# An antibody Fv against killifish acyl-CoA binding domain containing 7

The binder covers a largely helical surface of acyl-CoA binding domain containing 7 from Nothobranchius furzeri, where leucines and tyrosines lie among lysines, with loops on either side. All structures here are computed, and every gain or loss in binding is a prediction rather than a measurement.

Target sequence: LTETQFLMINLIIIIRIKNNKLCIFWKPTNEELLTLYGLYKQVLVGDVNTERPTVDPTGKAKWDAWQSRKGMSKDDAMATYITEANGIISKYGM

Starting design: VH: EVQLLESGGGLVQPGGSLRLSCAASGFTFDAYFMAWVRQAPGKGLEWVSLLNDDGILSYYADSVKGRFTISRDNSKNTLFLQMNRLRVEDTAVYFCVRANFLLLNAIDLWGRGTLVTVSS VL: DIQMTQSPSTLSASVGDRVTMTCRASQTVSNFLAWYQQKPGKAPKLLIYQADNLESGIPSRFSGSGSGTEFTLTISSLQPDDVATYYCQQSFGAPTFGLGTKVEIK

In silico complex, binder last:
């Protein structure tokens, strides 16, 4: 799995390695998805560089998840993303 | 009010170009992945292109790769599709759509569509 | 790309009937599967996301099931307002749609 495939939109980010086993399903929580989202933004963009949204609860939650990773290097965010994704995969027995 | 409004469709000859625009309002545009989906007359839905929330990562259906370019301007809440070297088979209603990462990128908001007709 | 095969292509049923349609993926898509309803001349709307979660505002007679490669959309009691074409779409790989199931009333 290449870095580019790892960062591709939602499919590759989360489960590629485990799908060789024909997993029945994984149902991530909003918290798990927001954790991955925050790290994804930190990898791709770096530190939060926008103002917190005032409307749109989804936008606020995503911004907060990203802001919580402020100061992490892109390499550290990538490593943490992989660790968190693998932890989620392990939790669901996939 | 949460909405997406496409514009820029029309009649064009094969080999021509068009630029579609999609104005977003009522939500935090830069927090969402955006995409274009098209529907040829009387046919099903076809995914065309997807763009992440910052506009850095883009993906294209094989049928349009190299000819179409998706982009966004987050300061103006606008999504674009530049369509070059148009073919008759590109004739379709083009929908601007919002994908939600928290729903595993299901499309939770659709525009009304704009018609592109490619004809001699 | 991941191919999505929907069946049947057309489905006719009476008001009140239980209606079931299927969607099959050429390889696993886990639960990265959504269902959309499209009425003639209108944009589609989201019914089901993550294979079995009902979108807000969608009637409870709609339900989804399945994971991996085989998925089902069910309408427990068909209503006139449900006449439409239904599409599945996977978001596990580069997004692709099925060809649709057109639901009609006899």

Binder residues are marked VH or VL and numbered sequentially along each chain, without an antibody numbering scheme. At the start, VH CDR-H2 meets target Y37, Y40, K41 and L44, while CDR-H3 lies against target N10, L33, L34, Y37 and K62. CDR-H1 reaches target P53, D56, T58 and K62, and VL meets the target loop carrying F25, W26 and K27.

Each step modifies the best design so far, called the reference, and is compared with it.

## Step 1: VH Y32R

VH Y32R, in CDR-H1, is predicted to impair binding. The tyrosine hydrogen-bonds to target D56 and packs against target T58. Arginine could in principle pair with the aspartate, but no reliable bound arrangement emerges for this variant. A flexible, charged chain may be a poor substitute for the ring here, though without contacts to inspect that remains a guess. The starting design stays the reference.

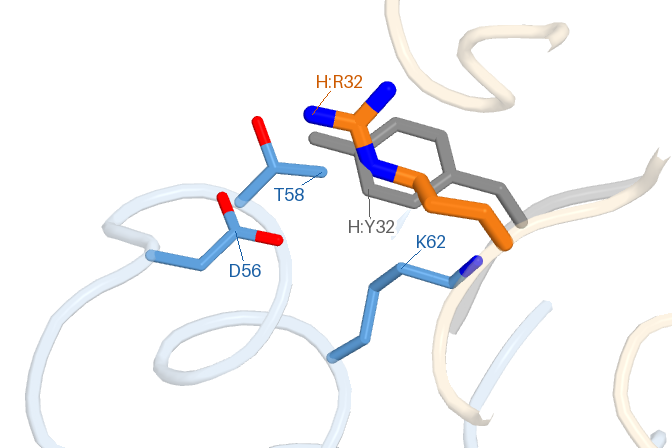
VH Y32R beside target D56, T58 and K62, with the old side chain gray, the new one orange and target residues blue. These views use one predicted model apiece and draw its polar contacts as dashes; the discussion ignores those that don't recur across predictions.

## Step 2: VL S30V

VL S30V, in CDR-L1, is expected to enhance affinity. Serine only grazes target I24 and W26, whereas valine packs against W26. A branched, nonpolar side chain plausibly suits the indole ring better than a hydroxyl does.

The binder also shifts on the target, so the gain may not be wholly local. VH N100 acquires a hydrogen bond to target K62, VH Y59 reaches target E3, and VH F101 trades target L33 for L36. VL S30V enters the reference.

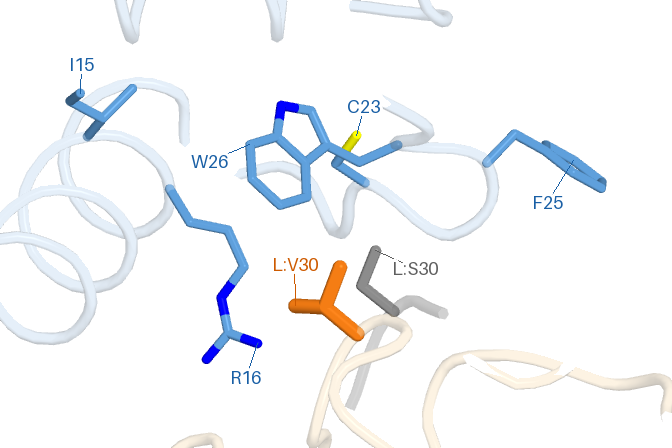
VL S30V with target I15, R16, C23, F25 and W26.

## Step 3: VL S91R/F92L

The CDR-L3 pair VL S91R/F92L is predicted to leave binding about the same. Neither original residue has a lasting target contact. The arginine brushes target N10, and the leucine packs against target I12. Among other changes, VH L57 and Y59 pick up target I9, while VL S67 loses a hydrogen bond to the backbone of target I24. Gains and losses may offset each other, and the two replacements cannot be judged separately. Neither is kept.

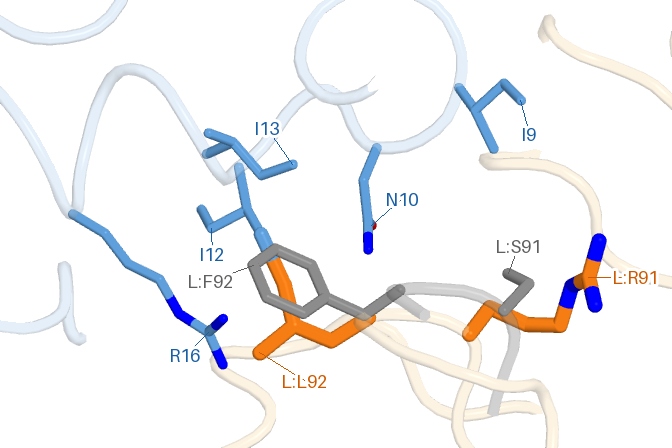
VL S91R/F92L with target I9, N10, I12, I13 and R16.

## Step 4: VH Y32R

VH Y32R, now made alongside VL V30, is predicted to weaken binding greatly. The tyrosine's contacts with target D56 and T58 are given up, and again the variant cannot be placed on the target with confidence. Two backgrounds now argue against arginine here. Its positive charge may be unwelcome near target K62, but this is only an inference. The reference keeps VH Y32.

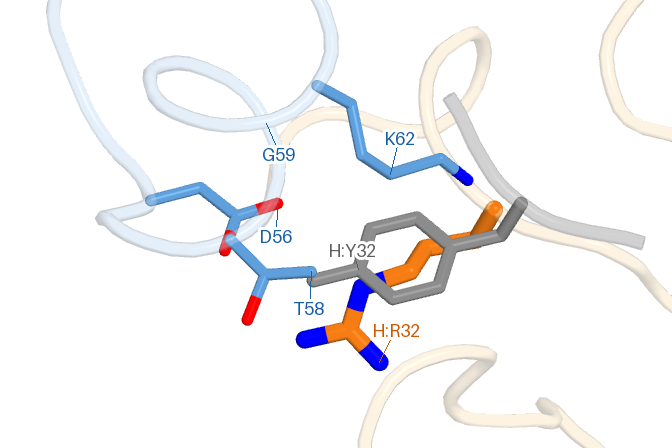
VH Y32R with target D56, T58, G59 and K62.

## Step 5: VL G93S

No clear change in affinity is expected from VL G93S in CDR-L3. Glycine makes no persistent contact, and serine only skims target N10. VH N52 and L57 gain packing against target I9, while VH Y59 leaves target E3. The added hydroxyl finds no hydrogen-bond partner on the target, which may be why it adds so little. The reference is unchanged.

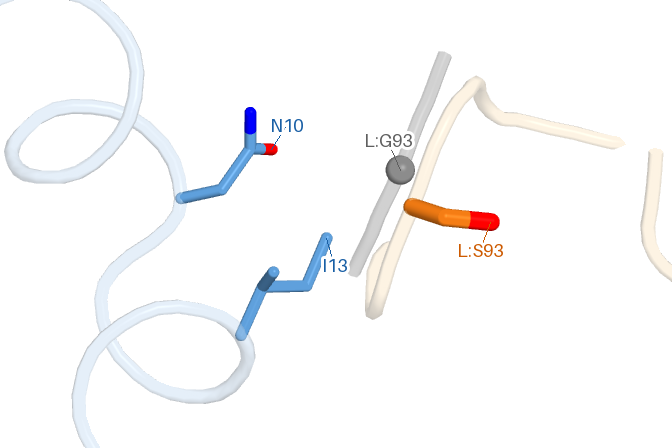
VL G93S with target N10 and I13.

## Step 6: VH L57F

VH L57F, in CDR-H2, is predicted to be harmless but of no real benefit. Leucine and phenylalanine both pack against target L44, so either nonpolar side chain seems adequate. The binder moves, bringing VH D54 against target L44 and VH F101 against target L33. It also loses the hydrogen bond from VH T28 to the backbone of target V55 and the contact of VH Y59 with target E3. Leucine stays.

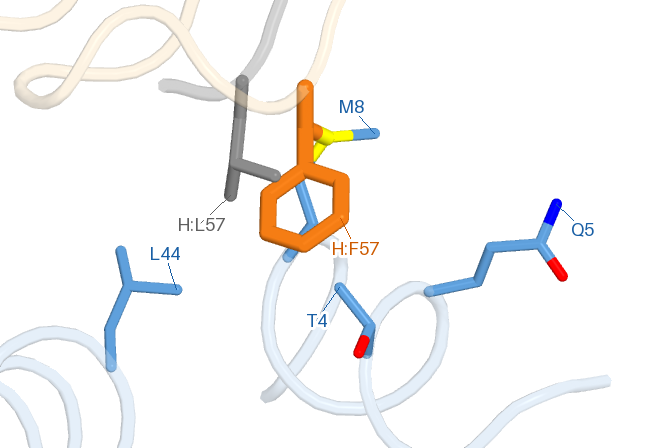
VH L57F with target T4, Q5, M8 and L44.

## Step 7: VL F92D

With VL F92D in CDR-L3, predicted binding is essentially unchanged. The phenylalanine has no stable partner, while aspartate forms a salt bridge with target R16. The binder resettles: VH F101 and L104 gain target L33, but VH N100 loses its hydrogen bond to target K62 and VH F101 leaves target L36. Those losses may cancel the new ion pair, or the pair may be worth little if exposed to water. The replacement is not carried forward.

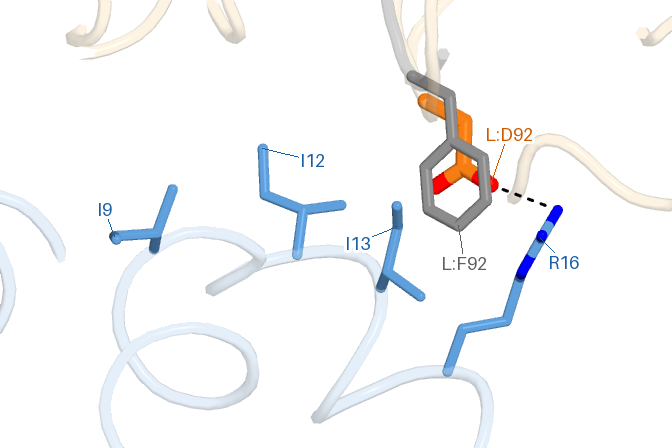
VL F92D with target I9, I12, I13 and R16.

## Step 8: VH A31F

VH A31F, in CDR-H1, is predicted to strengthen binding. Alanine contributes only a backbone hydrogen bond to target K62. Phenylalanine preserves that bond and packs against target Y37, P53, G59, K62, W63 and W66. The ring appears to fill an aromatic-lined hollow that a methyl group leaves empty.

This seems to outweigh losses next door, where VH T28 gives up its hydrogen bond to the backbone of target V55, and VH Y32 its contacts with target D56 and T58. VH A31F joins the reference.

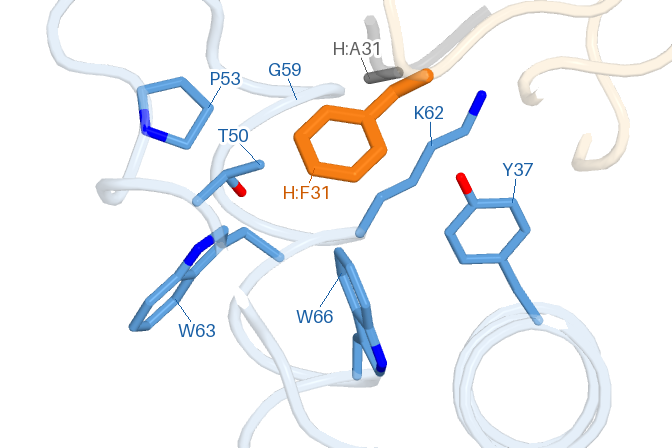
VH A31F with target Y37, T50, P53, G59, K62, W63 and W66.

## Step 9: VL D52N

VL D52N, in CDR-L2, is expected to have little effect on affinity. The aspartate's salt bridge with target K27 becomes a hydrogen bond from asparagine to the same lysine. A neutral polar partner of similar shape apparently serves this loop residue about as well as a charged one. The reference retains aspartate.

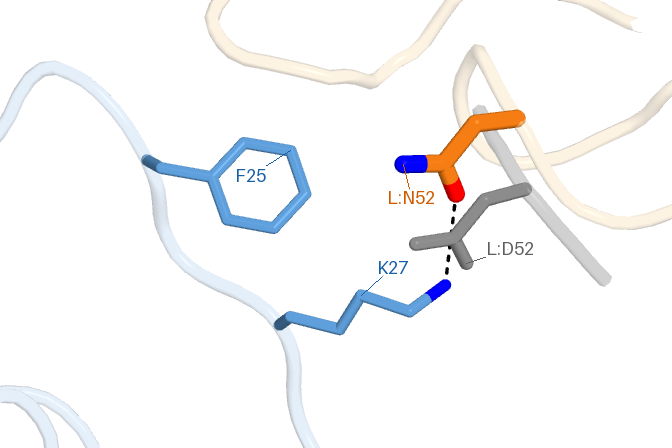
VL D52N with target F25 and K27.

## Step 10: VH F101S

VH F101S, in CDR-H3, is predicted to be harmful. The phenylalanine lies against target L36 and Y37. Serine loses both, instead touching target L11 and hydrogen-bonding to target K62, while VH Y32 regains target T58. These contacts probably cannot make up for the nonpolar surface that the ring buries against the helix. VH F101 is retained.

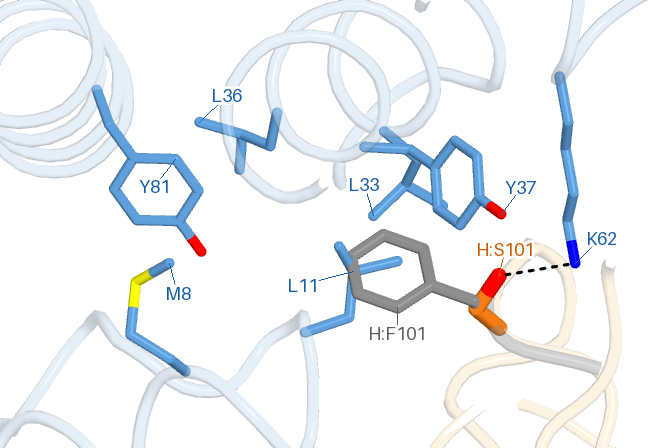
VH F101S with target M8, L11, L33, L36, Y37, K62 and Y81.

## Step 11: VH N100E

VH N100E, in CDR-H3, is predicted to improve binding. The asparagine's hydrogen bond to target K62 becomes a salt bridge, and VH Y32 recovers its hydrogen bond to target D56. Charge seems to count here in a way it does not at target K27. One possible reason is that VH F31 and L102 pack around target K62 and partly shield the ion pair from water. The reference takes on VH N100E.

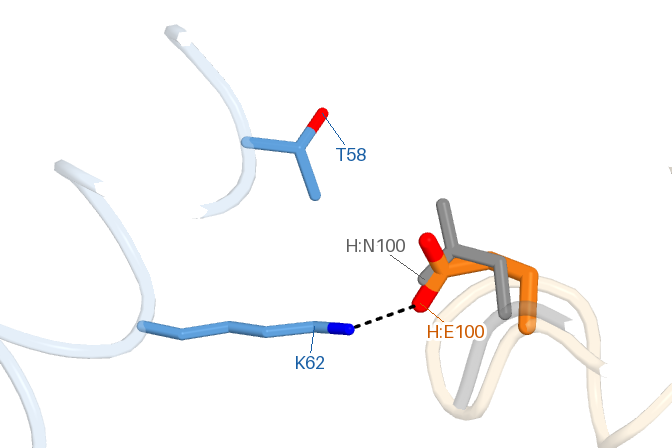
VH N100E with target T58 and K62.

## Step 12: VL F32G

Predicted binding holds roughly level with VL F32G in CDR-L1. The phenylalanine packs against target I12 and W26, and glycine makes no lasting contact in its place. The contacts do not explain why removing a whole ring costs so little, but the result warns that a visible contact need not be an important one. Phenylalanine remains in the reference.

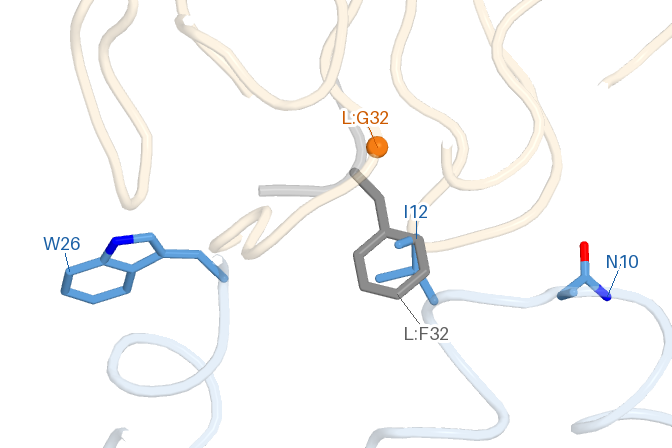
VL F32G with target N10, I12 and W26.

## Step 13: VH F27G/L103K

Together, VH F27G/L103K are predicted to be helpful. In CDR-H1, VH F27 only brushes target D56, and glycine has no steady contact. In CDR-H3, neither leucine nor lysine at VH 103 engages the target consistently. The contacts therefore offer no explanation. An indirect effect on loop shape is possible, and neither replacement can be credited alone. Both pass into the reference.

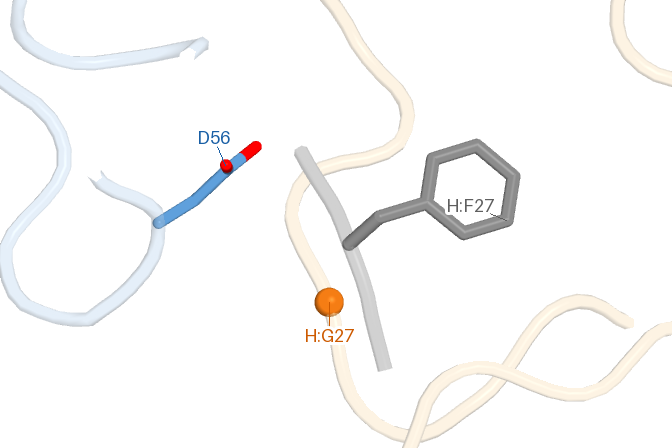
VH F27G with target D56.

## Step 14: VH D53Q

VH D53Q, in CDR-H2, is expected to reduce affinity sharply. Aspartate hydrogen-bonds to target Y37 and Y40, and both packs against and forms a salt bridge with target K41. Glutamine is left with only target Y40, through a hydrogen bond and packing. VH F31 also loses its contact with target Y37. The short carboxylate seems to satisfy the tyrosines and lysine together, as a longer, neutral amide cannot. VH D53 stays.

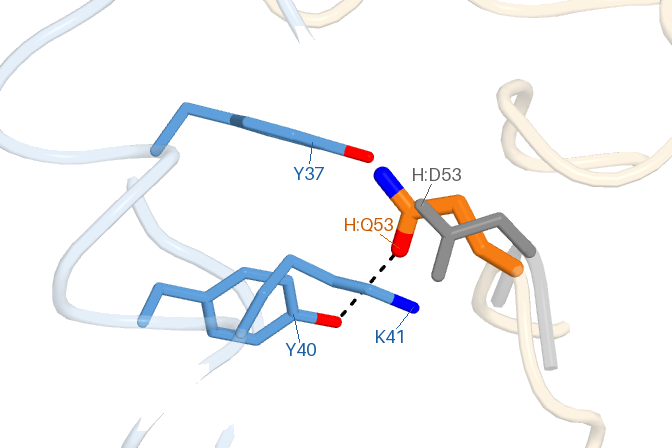
VH D53Q with target Y37, Y40 and K41.

## Step 15: VL F92K

VL F92K, in CDR-L3, is predicted neither to help nor to harm binding appreciably. In this reference the phenylalanine packs against target I14. Lysine lies against target I15 instead, presumably through its aliphatic stem, and VL F32 gains target L11. Aromatic, acidic and basic residues have all fared similarly at VL 92, suggesting that little depends on it. The replacement is not adopted.

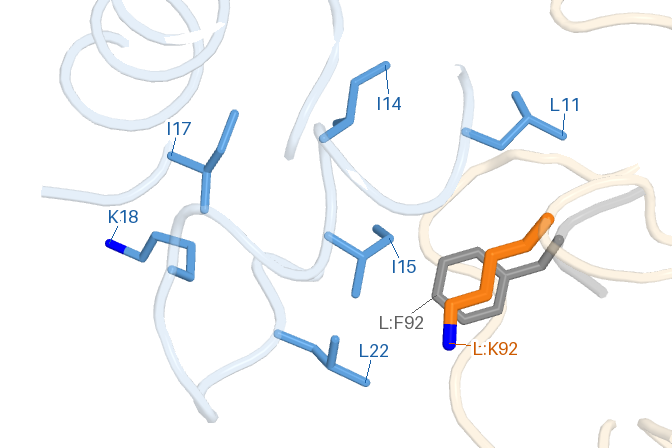
VL F92K with target L11, I14, I15, I17, K18 and L22.

## The resulting design

The best design is the reference from step 13, carrying VL S30V and VH F27G/A31F/N100E/L103K. It is predicted to bind far better than the starting design, and its interface is modelled with confidence.

Final design: VH: EVQLLESGGGLVQPGGSLRLSCAASGGTFDFYFMAWVRQAPGKGLEWVSLLNDDGILSYYADSVKGRFTISRDNSKNTLFLQMNRLRVEDTAVYFCVRAEFLKLNAIDLWGRGTLVTVSS VL: DIQMTQSPSTLSASVGDRVTMTCRASQTVVNFLAWYQQKPGKAPKLLIYQADNLESGIPSRFSGSGSGTEFTLTISSLQPDDVATYYCQQSFGAPTFGLGTKVEIK

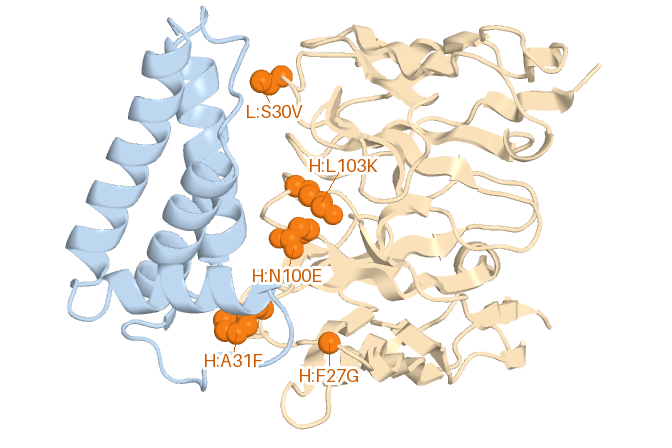
The whole final complex, with the target pale blue, the binder pale orange and side chains that differ from the start shown as orange spheres.

## What this target wants from a binder

The predictions favor an interface carried by VH, with aromatic rings on nonpolar patches and acids facing target K41 and K62. They support phenylalanine at VH 31, among target Y37, P53, W63 and W66, and at VH 101, against target L36 and Y37. They favor aspartate at VH 53 for target Y37, Y40 and K41, and glutamate at VH 100 for target K62.

Valine is preferred to serine at VL 30, although its contact with target W26 is not evident in the final model. VH G27 and K103 are supported only as a pair. VH 57, VL 32, VL 52 and VL 91 to 93 tolerate the replacements tried without a predicted gain.

The predictions argue against arginine in place of VH Y32, a small polar residue in place of VH F101, and above all losing the carboxylate at VH 53 or repeating VH Y32R, the two replacements that produce large expected drops in affinity.